Reshaping a Nanobody Against a Response Regulator Domain

The target is a response regulatory domain-containing protein from an unclassified member of the Acidobacteriota, and the sequence may be just one domain of it. The binding site spans a helix, the extended segment that follows it, and the helix near the C-terminus. All structures and binding effects described here are computed, and none has been measured.

Target sequence: MLVVGSAASFSPAFEELGRYGYRFEEVADTQAARTYLLRHPADAVLLCLPTARAEAQGAFAWLRDVKEELPVVVISGEADMQPYLAAMECGAFDYFTSLTPVAEMERVLANAVRWRRQKVA

Starting nanobody: QVQLVESGGGLVQPGGSLRLSCAASGSTFEYSSMGWYRQAPGKQRELVAHITISGTTIYADSVKGRFTISRDNAKNTVYLQMNSLKPEDTAVYYCNEREPGSVGSILTGTGPGVSWGQGTQVTVSS

Computed backbone of the complex, before any changes:
């Protein structure tokens, strides 16, 4: 899994997901994510999305150009109408918050990997 | 083909409660985000609530604090608990299923990979 941006408040969740066998590589921004994905495979992207809709649309368009059908999950502290719509309307697979249980994060990430395999097969 | 069947509508007095259910049939519920929408006579259909696979929720301002969306993945069912009902809540309520990765408006429930139910009538009247 590739993490884009700062997800420090989610570090305990990432440690627990490590017990399920998930590995996370962190990069600072979408440019660093592009460099990483040109050289390394990833099963999904966890995107720490800014609240602005234009930044969301640019990030999703960019990631789709790098790898076809790569699932993107947005991470934010809380869901409000505008950030939620900005992410999900651009094709985010899911939207995780501080309220999202780790067991649900694991289930959704597993589903995202299965969904991609069905689409690219 | 995904099929969505709403139930639980009816006539209720102001201040009352109803719980709507939407049963999905098909193989994609575990990958889908779900929404409740409503349409009053002579008005455009509007978003009421939306929920992701992981359970992240949003609500229209007009229903915040009164309505709760939830899902039961084992039963392929999404719910809308409606409390403190008002005459303004009178509408046909529709369930909507949206495939992951779809690019389209959630606010209007449009785009590729969206399926609609037939609707259930909710009437709030004295």
């Amino acid at each position: 899994m590739l993490v884009v941006g700062s997800a420090a408040s989610f570090s305990p969740a990432f440690e627990e997901l490590g017990r399920y066998g998930y590995r996370f590589e962190e990069v600072a921004d979408t440019q660093a994510a592009r460099t990483y994905l040109l050289r390394h495979p990833a099963d999904a992207v966890l995107l720490c999305l800014p609240t602005a809709r234009a930044e969301a649309q640019g990030a999703f368009a960019w990631l789709r150009d790098v790898k076809e059908e790569l699932p993107v999950v947005v991470i934010s502290g809380e869901a409000d109408m505008q950030p939620y719509l900005a992410a999900m309307e651009c094709g985010a697979f899911d939207y995780f918050t501080s309220l999202t249980p780790v067991a649900e994060m694991e289930r959704v990430l597993a589903n995202a990997v299965r969904w991609r395999r069905q689409k690219v097969a | 083909q995904v099929q969505l069947v709403e139930s639980g509508g009816g006539l209720v007095q102001p201040g009352g409660s109803l719980r709507l259910s939407c049963a999905a049939s098909g193989s994609t519920f575990e990958y889908s985000s779900m929404g409740w929408y409503r349409q009053a006579p002579g008005k455009q259909r509007e978003l009421v609530a939306h929920i992701t696979i992981s359970g992240t929720t949003i609500y229209a301002d007009s229903v915040k604090g009164r309505f709760t969306i939830s899902r039961d993945n084992a039963k392929n069912t999404v719910y809308l608990q409606m409390n403190s009902l008002k005459p303004e809540d009178t509408a046909v309520y529709y369930c909507n299923e949206r495939e992951p990765g779809s690019v389209g408006s959630i606010l209007t429930g449009t785009g590729p990979g969206v399926s609609w139910g037939q609707g259930t009538q909710v009437t709030v009247s004295s």

Residues are numbered sequentially along each chain, without an antibody numbering scheme. In the starting model, the binder's CDR1 meets target N111, R114 and W115. CDR2 lies across target M81, Y84 and the stretch from F93 to F96, while CDR3 reaches target L85, M88, E89, F93 and W115. Each trial changes the binder and is compared with the running best, initially the starting design.

Trial 1, I58M+G104S, underperforms in silico. In CDR2, I58 rests against target M81, Y84 and L85, whereas methionine gives up L85 and reaches A79 and D80. In CDR3, G104 forms a backbone-to-backbone hydrogen bond with target E89, which serine only grazes. Glycine can adopt backbone angles that are difficult for serine, so the loop may be strained, but either change could be responsible.

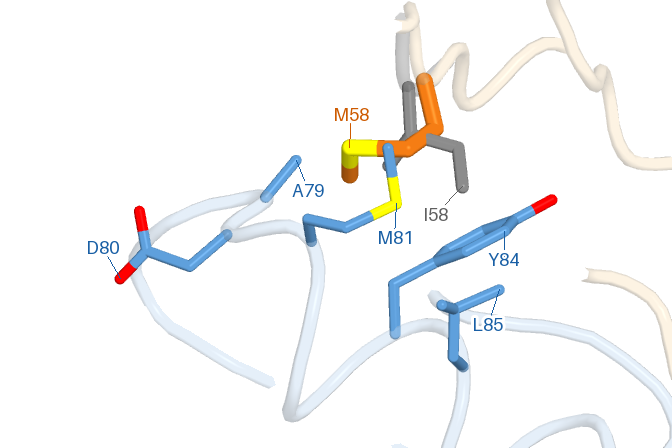
I58M beside target A79, D80, M81, Y84 and L85, with the old side chain gray, the new one orange and target residues blue. Each close-up shows one of several predicted models, with close polar atoms joined by dashes; the text follows the consensus of the predictions, so the two can differ.

With I106R+L107N in trial 2, the modelled interface deteriorates sharply. I106 lies against target L85, M88 and E89, and both it and binder L107 hydrogen-bond to E89 through their backbones. Arginine keeps only M88, adding a bond to its backbone, and asparagine makes little contact. Both bonds to E89 disappear, as does the one from binder R98 to the M88 backbone. Polar side chains seem poorly suited to holding this part of CDR3 on a largely nonpolar helix face.

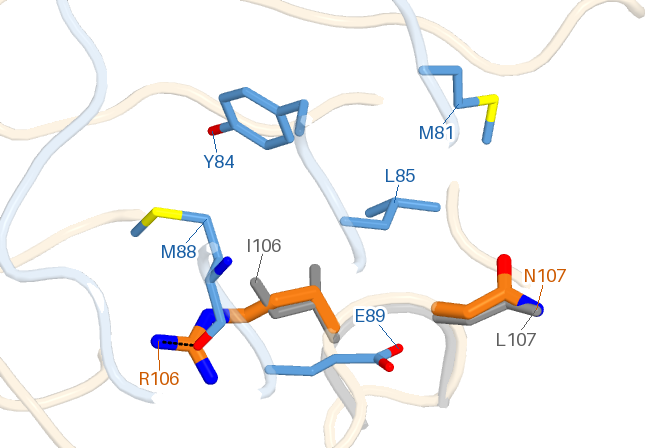
I106R+L107N with target M81, Y84, L85, M88 and E89.

Trial 3 introduces S54R+G101S and underperforms by a wide margin in silico. S54, in CDR2, hydrogen-bonds to target D94 through both backbone and side chain and sits against F96. Arginine trades these contacts for others, including salt bridges with target D94 and E104, while neighboring binder I53 loses its own backbone bond to D94. Position 101 makes only glancing contact either way. The likely lesson is that new charge pairs cannot replace closely fitted hydrogen bonds.

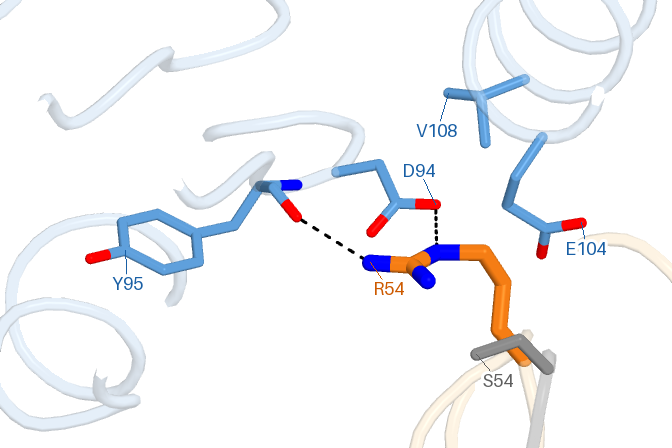
S54R with target D94, Y95, E104 and V108, the old binder laid onto the new pose.

In trial 4, I58M+P100L, the modelled interface deteriorates. Methionine again shifts from target L85 toward A79 and D80. Leucine touches target F93 and W115 just as proline does, yet hydrogen bonds from binder E30, R98 and G104 are lost. Proline's ring may help shape CDR3, although I58M has now appeared in two weaker designs and could also contribute.

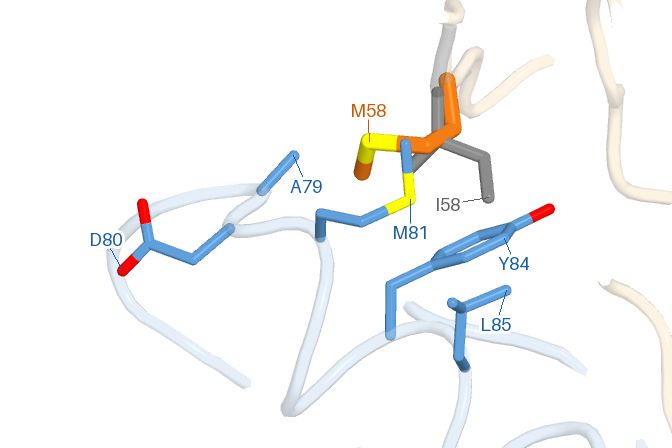
I58M with target A79, D80, M81, Y84 and L85.

Y59W+I106W, in trial 5, underperforms the running best in silico. Position 59 merely brushes target M81 with either ring. W106 retains target M88 and the backbone bond to E89 but loses L85, and binder T52 no longer presses against M88 and D94. A bulky indole may fit this spot less well than a branched aliphatic side chain.

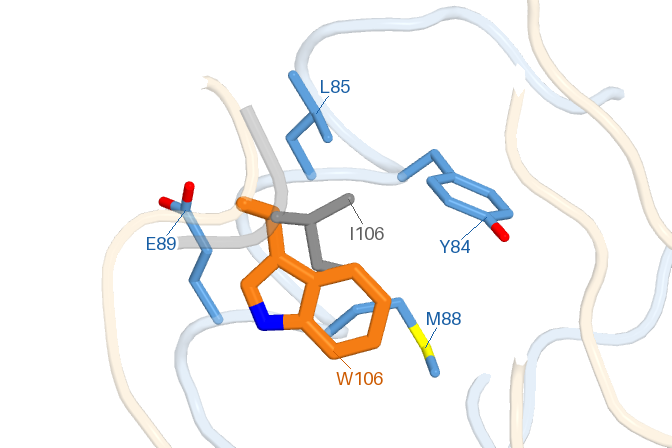
I106W with target Y84, L85, M88 and E89.

Trial 6 combines S54K+T56L, and the modelled interface becomes much poorer. Lysine replaces serine's hydrogen bonds and F96 contact with a salt bridge to target D94. Leucine still covers target Y84 but lacks the hydroxyl with which threonine can bond to the Y95 backbone. Binder H50 and T52 also lose packing. Again a positive charge beside D94 appears to be a poor substitute for short polar side chains.

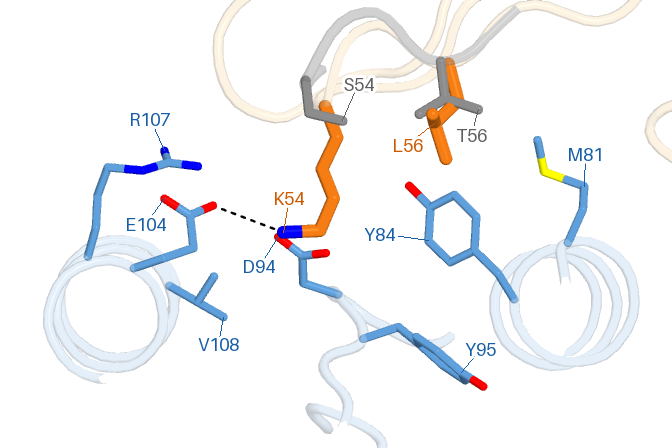
S54K+T56L with target Y84, D94, Y95 and nearby residues, the old binder laid onto the new pose.

For Y31E+I106V in trial 7, the modelled interface is essentially level with the running best. Glutamate keeps tyrosine's contact with target N111 but loses W115, as does binder P100. Valine preserves isoleucine's contacts with target L85, M88 and E89, including the backbone bond. Unless the two effects cancel, this suggests that W115 is dispensable and that a smaller branched residue suffices at 106. Neither change is retained.

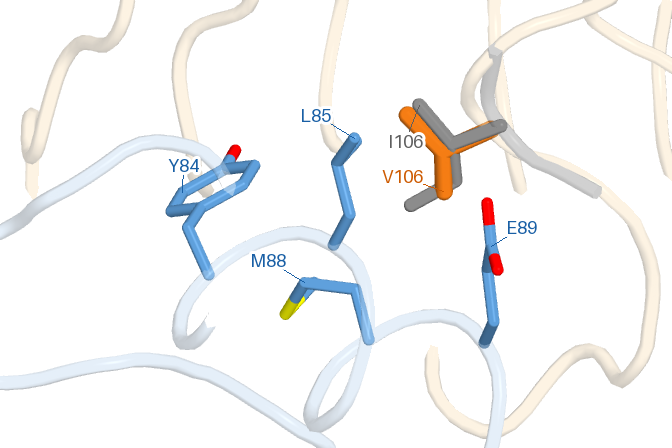
I106V with target Y84, L85, M88 and E89.

Trial 8, S54V+G104H, underperforms severely in silico. No reliable binding arrangement emerges, so the new contacts cannot be described. Valine removes the hydroxyl that bonds to target D94, and histidine adds a ring where glycine approaches target E89. Either could disrupt the fit.

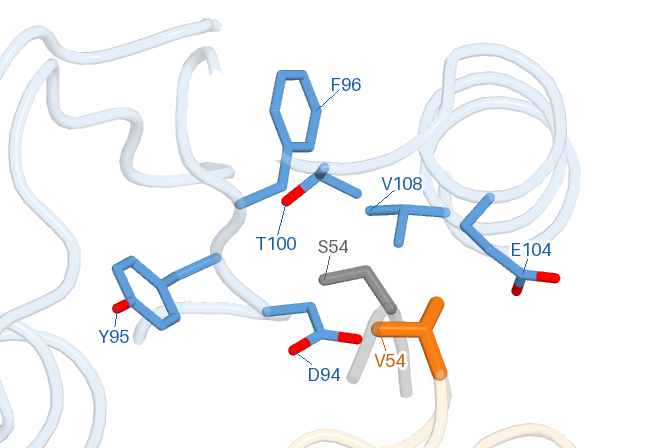
S54V with target D94, Y95, F96, T100, E104 and V108.

The changes in trial 9 are S54H+G104E, and the modelled interface deteriorates drastically. The binder's placement is again too uncertain to interpret. Histidine may be too large for serine's place beside target D94, while glutamate would bring a negative charge near target E89.

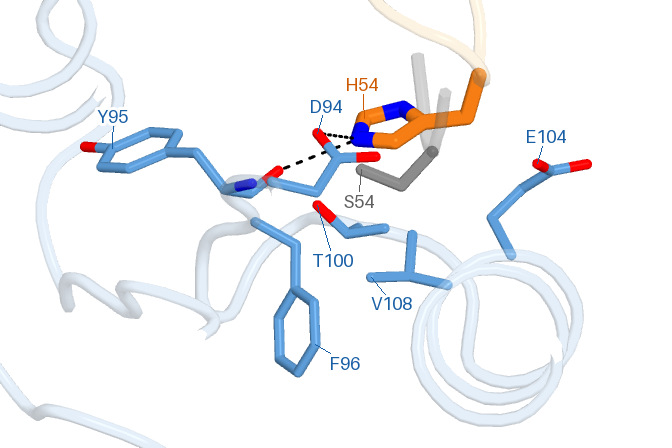
S54H with target D94, Y95, F96, T100, E104 and V108.

Trial 10 tests S33Y+S105R, which underperforms in silico. In CDR1, S33 scarcely reaches target M88, but tyrosine lies against M88 and F93 and bonds to the backbones of A92 and F93. R105, like serine, only skims target E89 and forms no salt bridge. Meanwhile binder E30 and R98 lose hydrogen bonds, and Y31 leaves target W115. The added ring may displace its neighbors, but the contacts do not clearly explain the result.

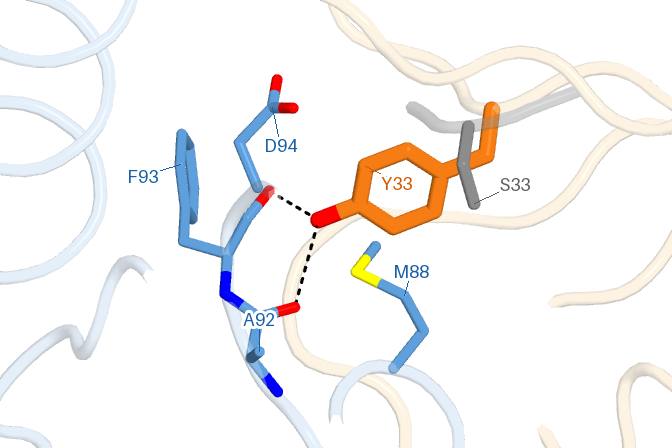
S33Y with target M88, A92, F93 and D94.

With I58V+V103R in trial 11, the modelled interface improves. V103, in CDR3, hardly touches the target. Arginine lies along target R64 and C90 and hydrogen-bonds to the backbones of R64, V66 and C90, a natural role for a long side chain with several hydrogen-bond donors. V58 keeps target M81 and Y84 and exchanges L85 for A79, while binder L107 takes up L85. The bond from binder G104 to target E89 is lost, so it is evidently not essential. Arginine looks like the main contributor, though it is not tested alone. Both changes enter the running best.

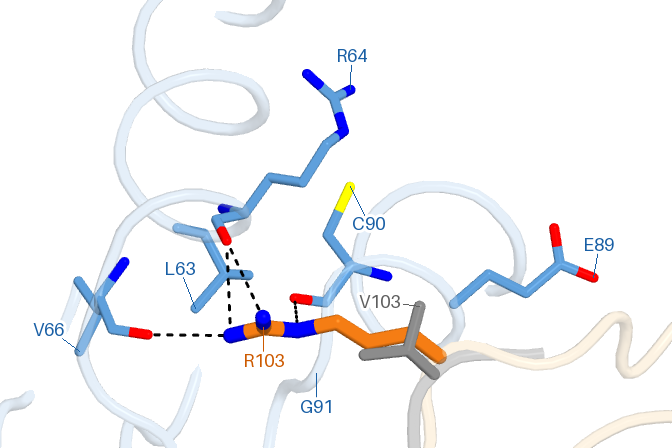
V103R with target L63, R64, V66, E89, C90 and G91.

Trial 12, S54H+Y59I, falls far below the new running best in silico and yields no dependable model of the complex. Y59 has only marginal contact with target M81, so suspicion falls on losing serine's bonds to target D94, although tyrosine could also support the nanobody's fold.

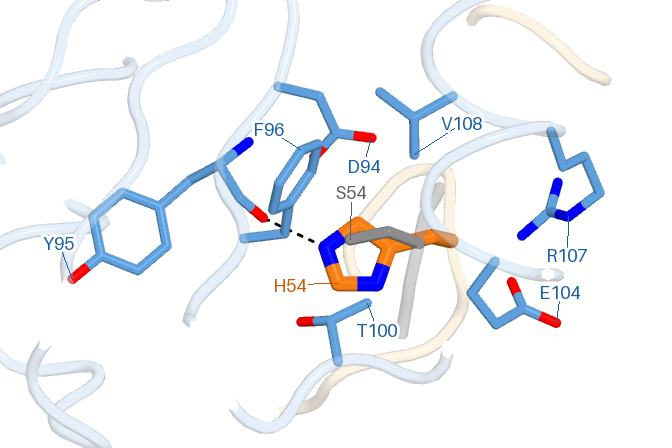
S54H with target D94, Y95, F96, T100, E104, R107 and V108.

I51W+I53Q, in trial 13, performs about as well as the running best in silico. Position 51 stays at the fringe of target Y84. Glutamine gives up isoleucine's packing against target F93 and V108 but keeps the backbone bonds to D94 and R107. Binder S54 gains a bond to the target Y95 backbone, while binder R71 comes near the like-charged target R107. The side chain at 53 appears replaceable, but neither change is kept.

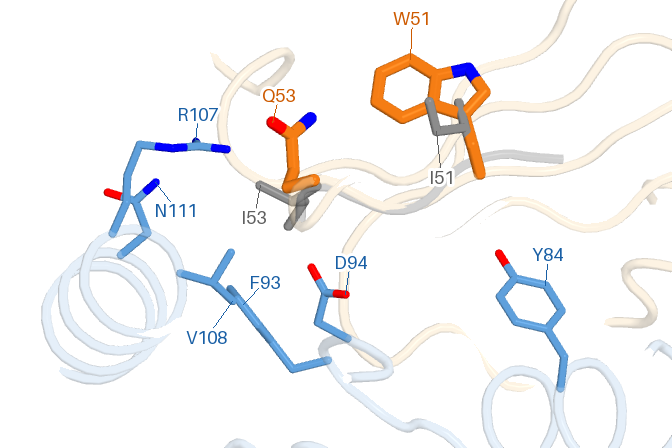
I51W+I53Q with target Y84, F93, D94, R107, V108 and N111.

In trial 14, H50F+T56G, the modelled interface deteriorates greatly. Phenylalanine lies against target Y84 as histidine does but cannot supply its hydrogen bond. Glycine bonds to Y84 through its backbone, yet loses threonine's packing on Y84 and Y95 and its bond to the Y95 backbone. Binder L47 leaves target M81, and binder L107 loses its bond to E89. New contacts from binder Y31 and T52 do not compensate, suggesting that this region needs both packing and well-placed polar groups.

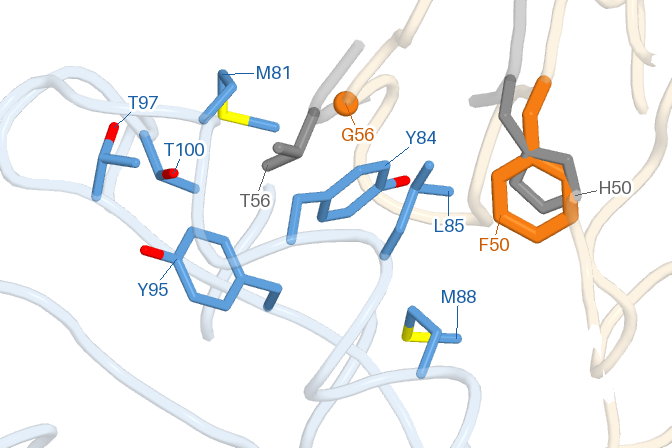
H50F+T56G with target Y84, Y95 and surrounding residues.

Trial 15 makes R103I+S105D and underperforms in silico. Isoleucine cannot reproduce arginine's bonds to the backbones of target R64, V66 and C90, and makes only faint contact. Aspartate puts a negative charge beside target E89, where serine is neutral. Binder G104 regains its bond to E89, but binder L107 and R98 lose theirs to E89 and M88. The result is consistent with a useful arginine at 103, with repulsion at 105, or with both.

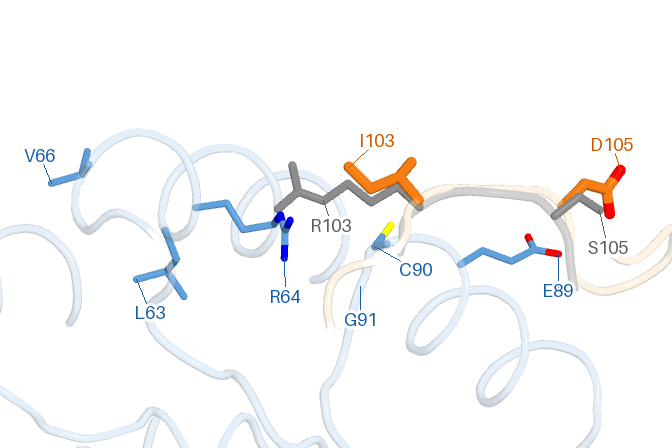
R103I+S105D with target R64, V66, E89, C90 and their neighbors.

Trial 16, Y31N+I53F, outperforms the running best in silico. Y31 rests on target N111 and W115 and hydrogen-bonds to R114. The smaller asparagine instead settles against target F93, V108 and N111, bonding to D94, N111 and the F93 backbone. Its amide can both donate and accept hydrogen bonds, which suits these mixed partners. F53 makes only light contact, surrendering isoleucine's packing and backbone bonds, while binder S54 gains a bond to the target Y95 backbone. Asparagine seems to take over the surface that I53 occupied, so the changes may work together. Both are carried forward.

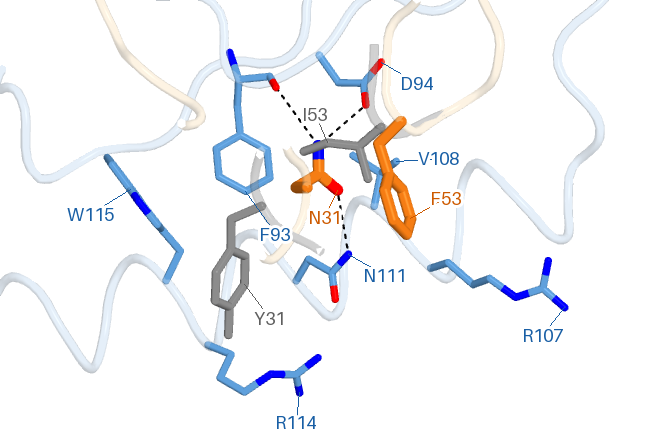
Y31N+I53F with target F93, D94, R107, V108, N111, R114 and W115.

The best design overall carries Y31N+I53F+I58V+V103R. It far outperforms the starting nanobody in silico, and its interface is predicted with confidence.

Final nanobody: QVQLVESGGGLVQPGGSLRLSCAASGSTFENSSMGWYRQAPGKQRELVAHITFSGTTVYADSVKGRFTISRDNAKNTVYLQMNSLKPEDTAVYYCNEREPGSRGSILTGTGPGVSWGQGTQVTVSS

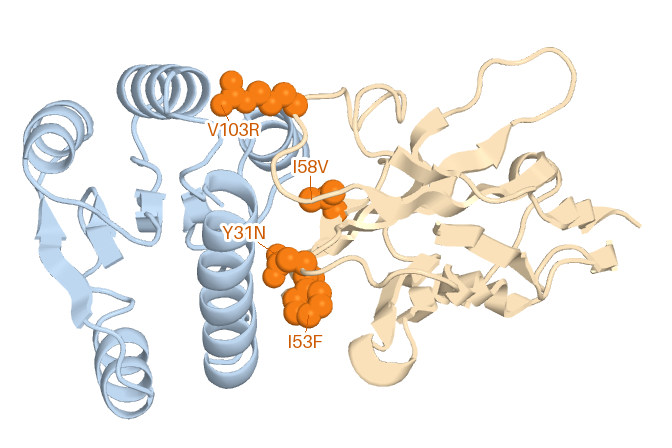
The final complex, with the target pale blue, the binder pale orange and side chains that differ from the start as orange spheres.

The predictions favor a binder that meets target Y84, D94 and Y95 with compact polar side chains: histidine at 50, threonine at 52 and 56, and especially serine at 54. Every design replacing that serine does far worse in silico, although always with a second change. Against target M81 and the L85 to E89 helix face, the models prefer branched nonpolar residues at binder positions 58, 106 and 107, with the backbones of the last two bonded to E89. At the edges they favor asparagine at 31, reaching target F93, D94 and N111, and arginine at 103, reaching the backbone around target R64 and C90, while binder E30 keeps its salt bridge with target R114. The predictions argue against bulky or charged residues at binder 54 and 106 and acidic residues beside target E89, and more tentatively against methionine at 58 or replacing binder P100 and G104.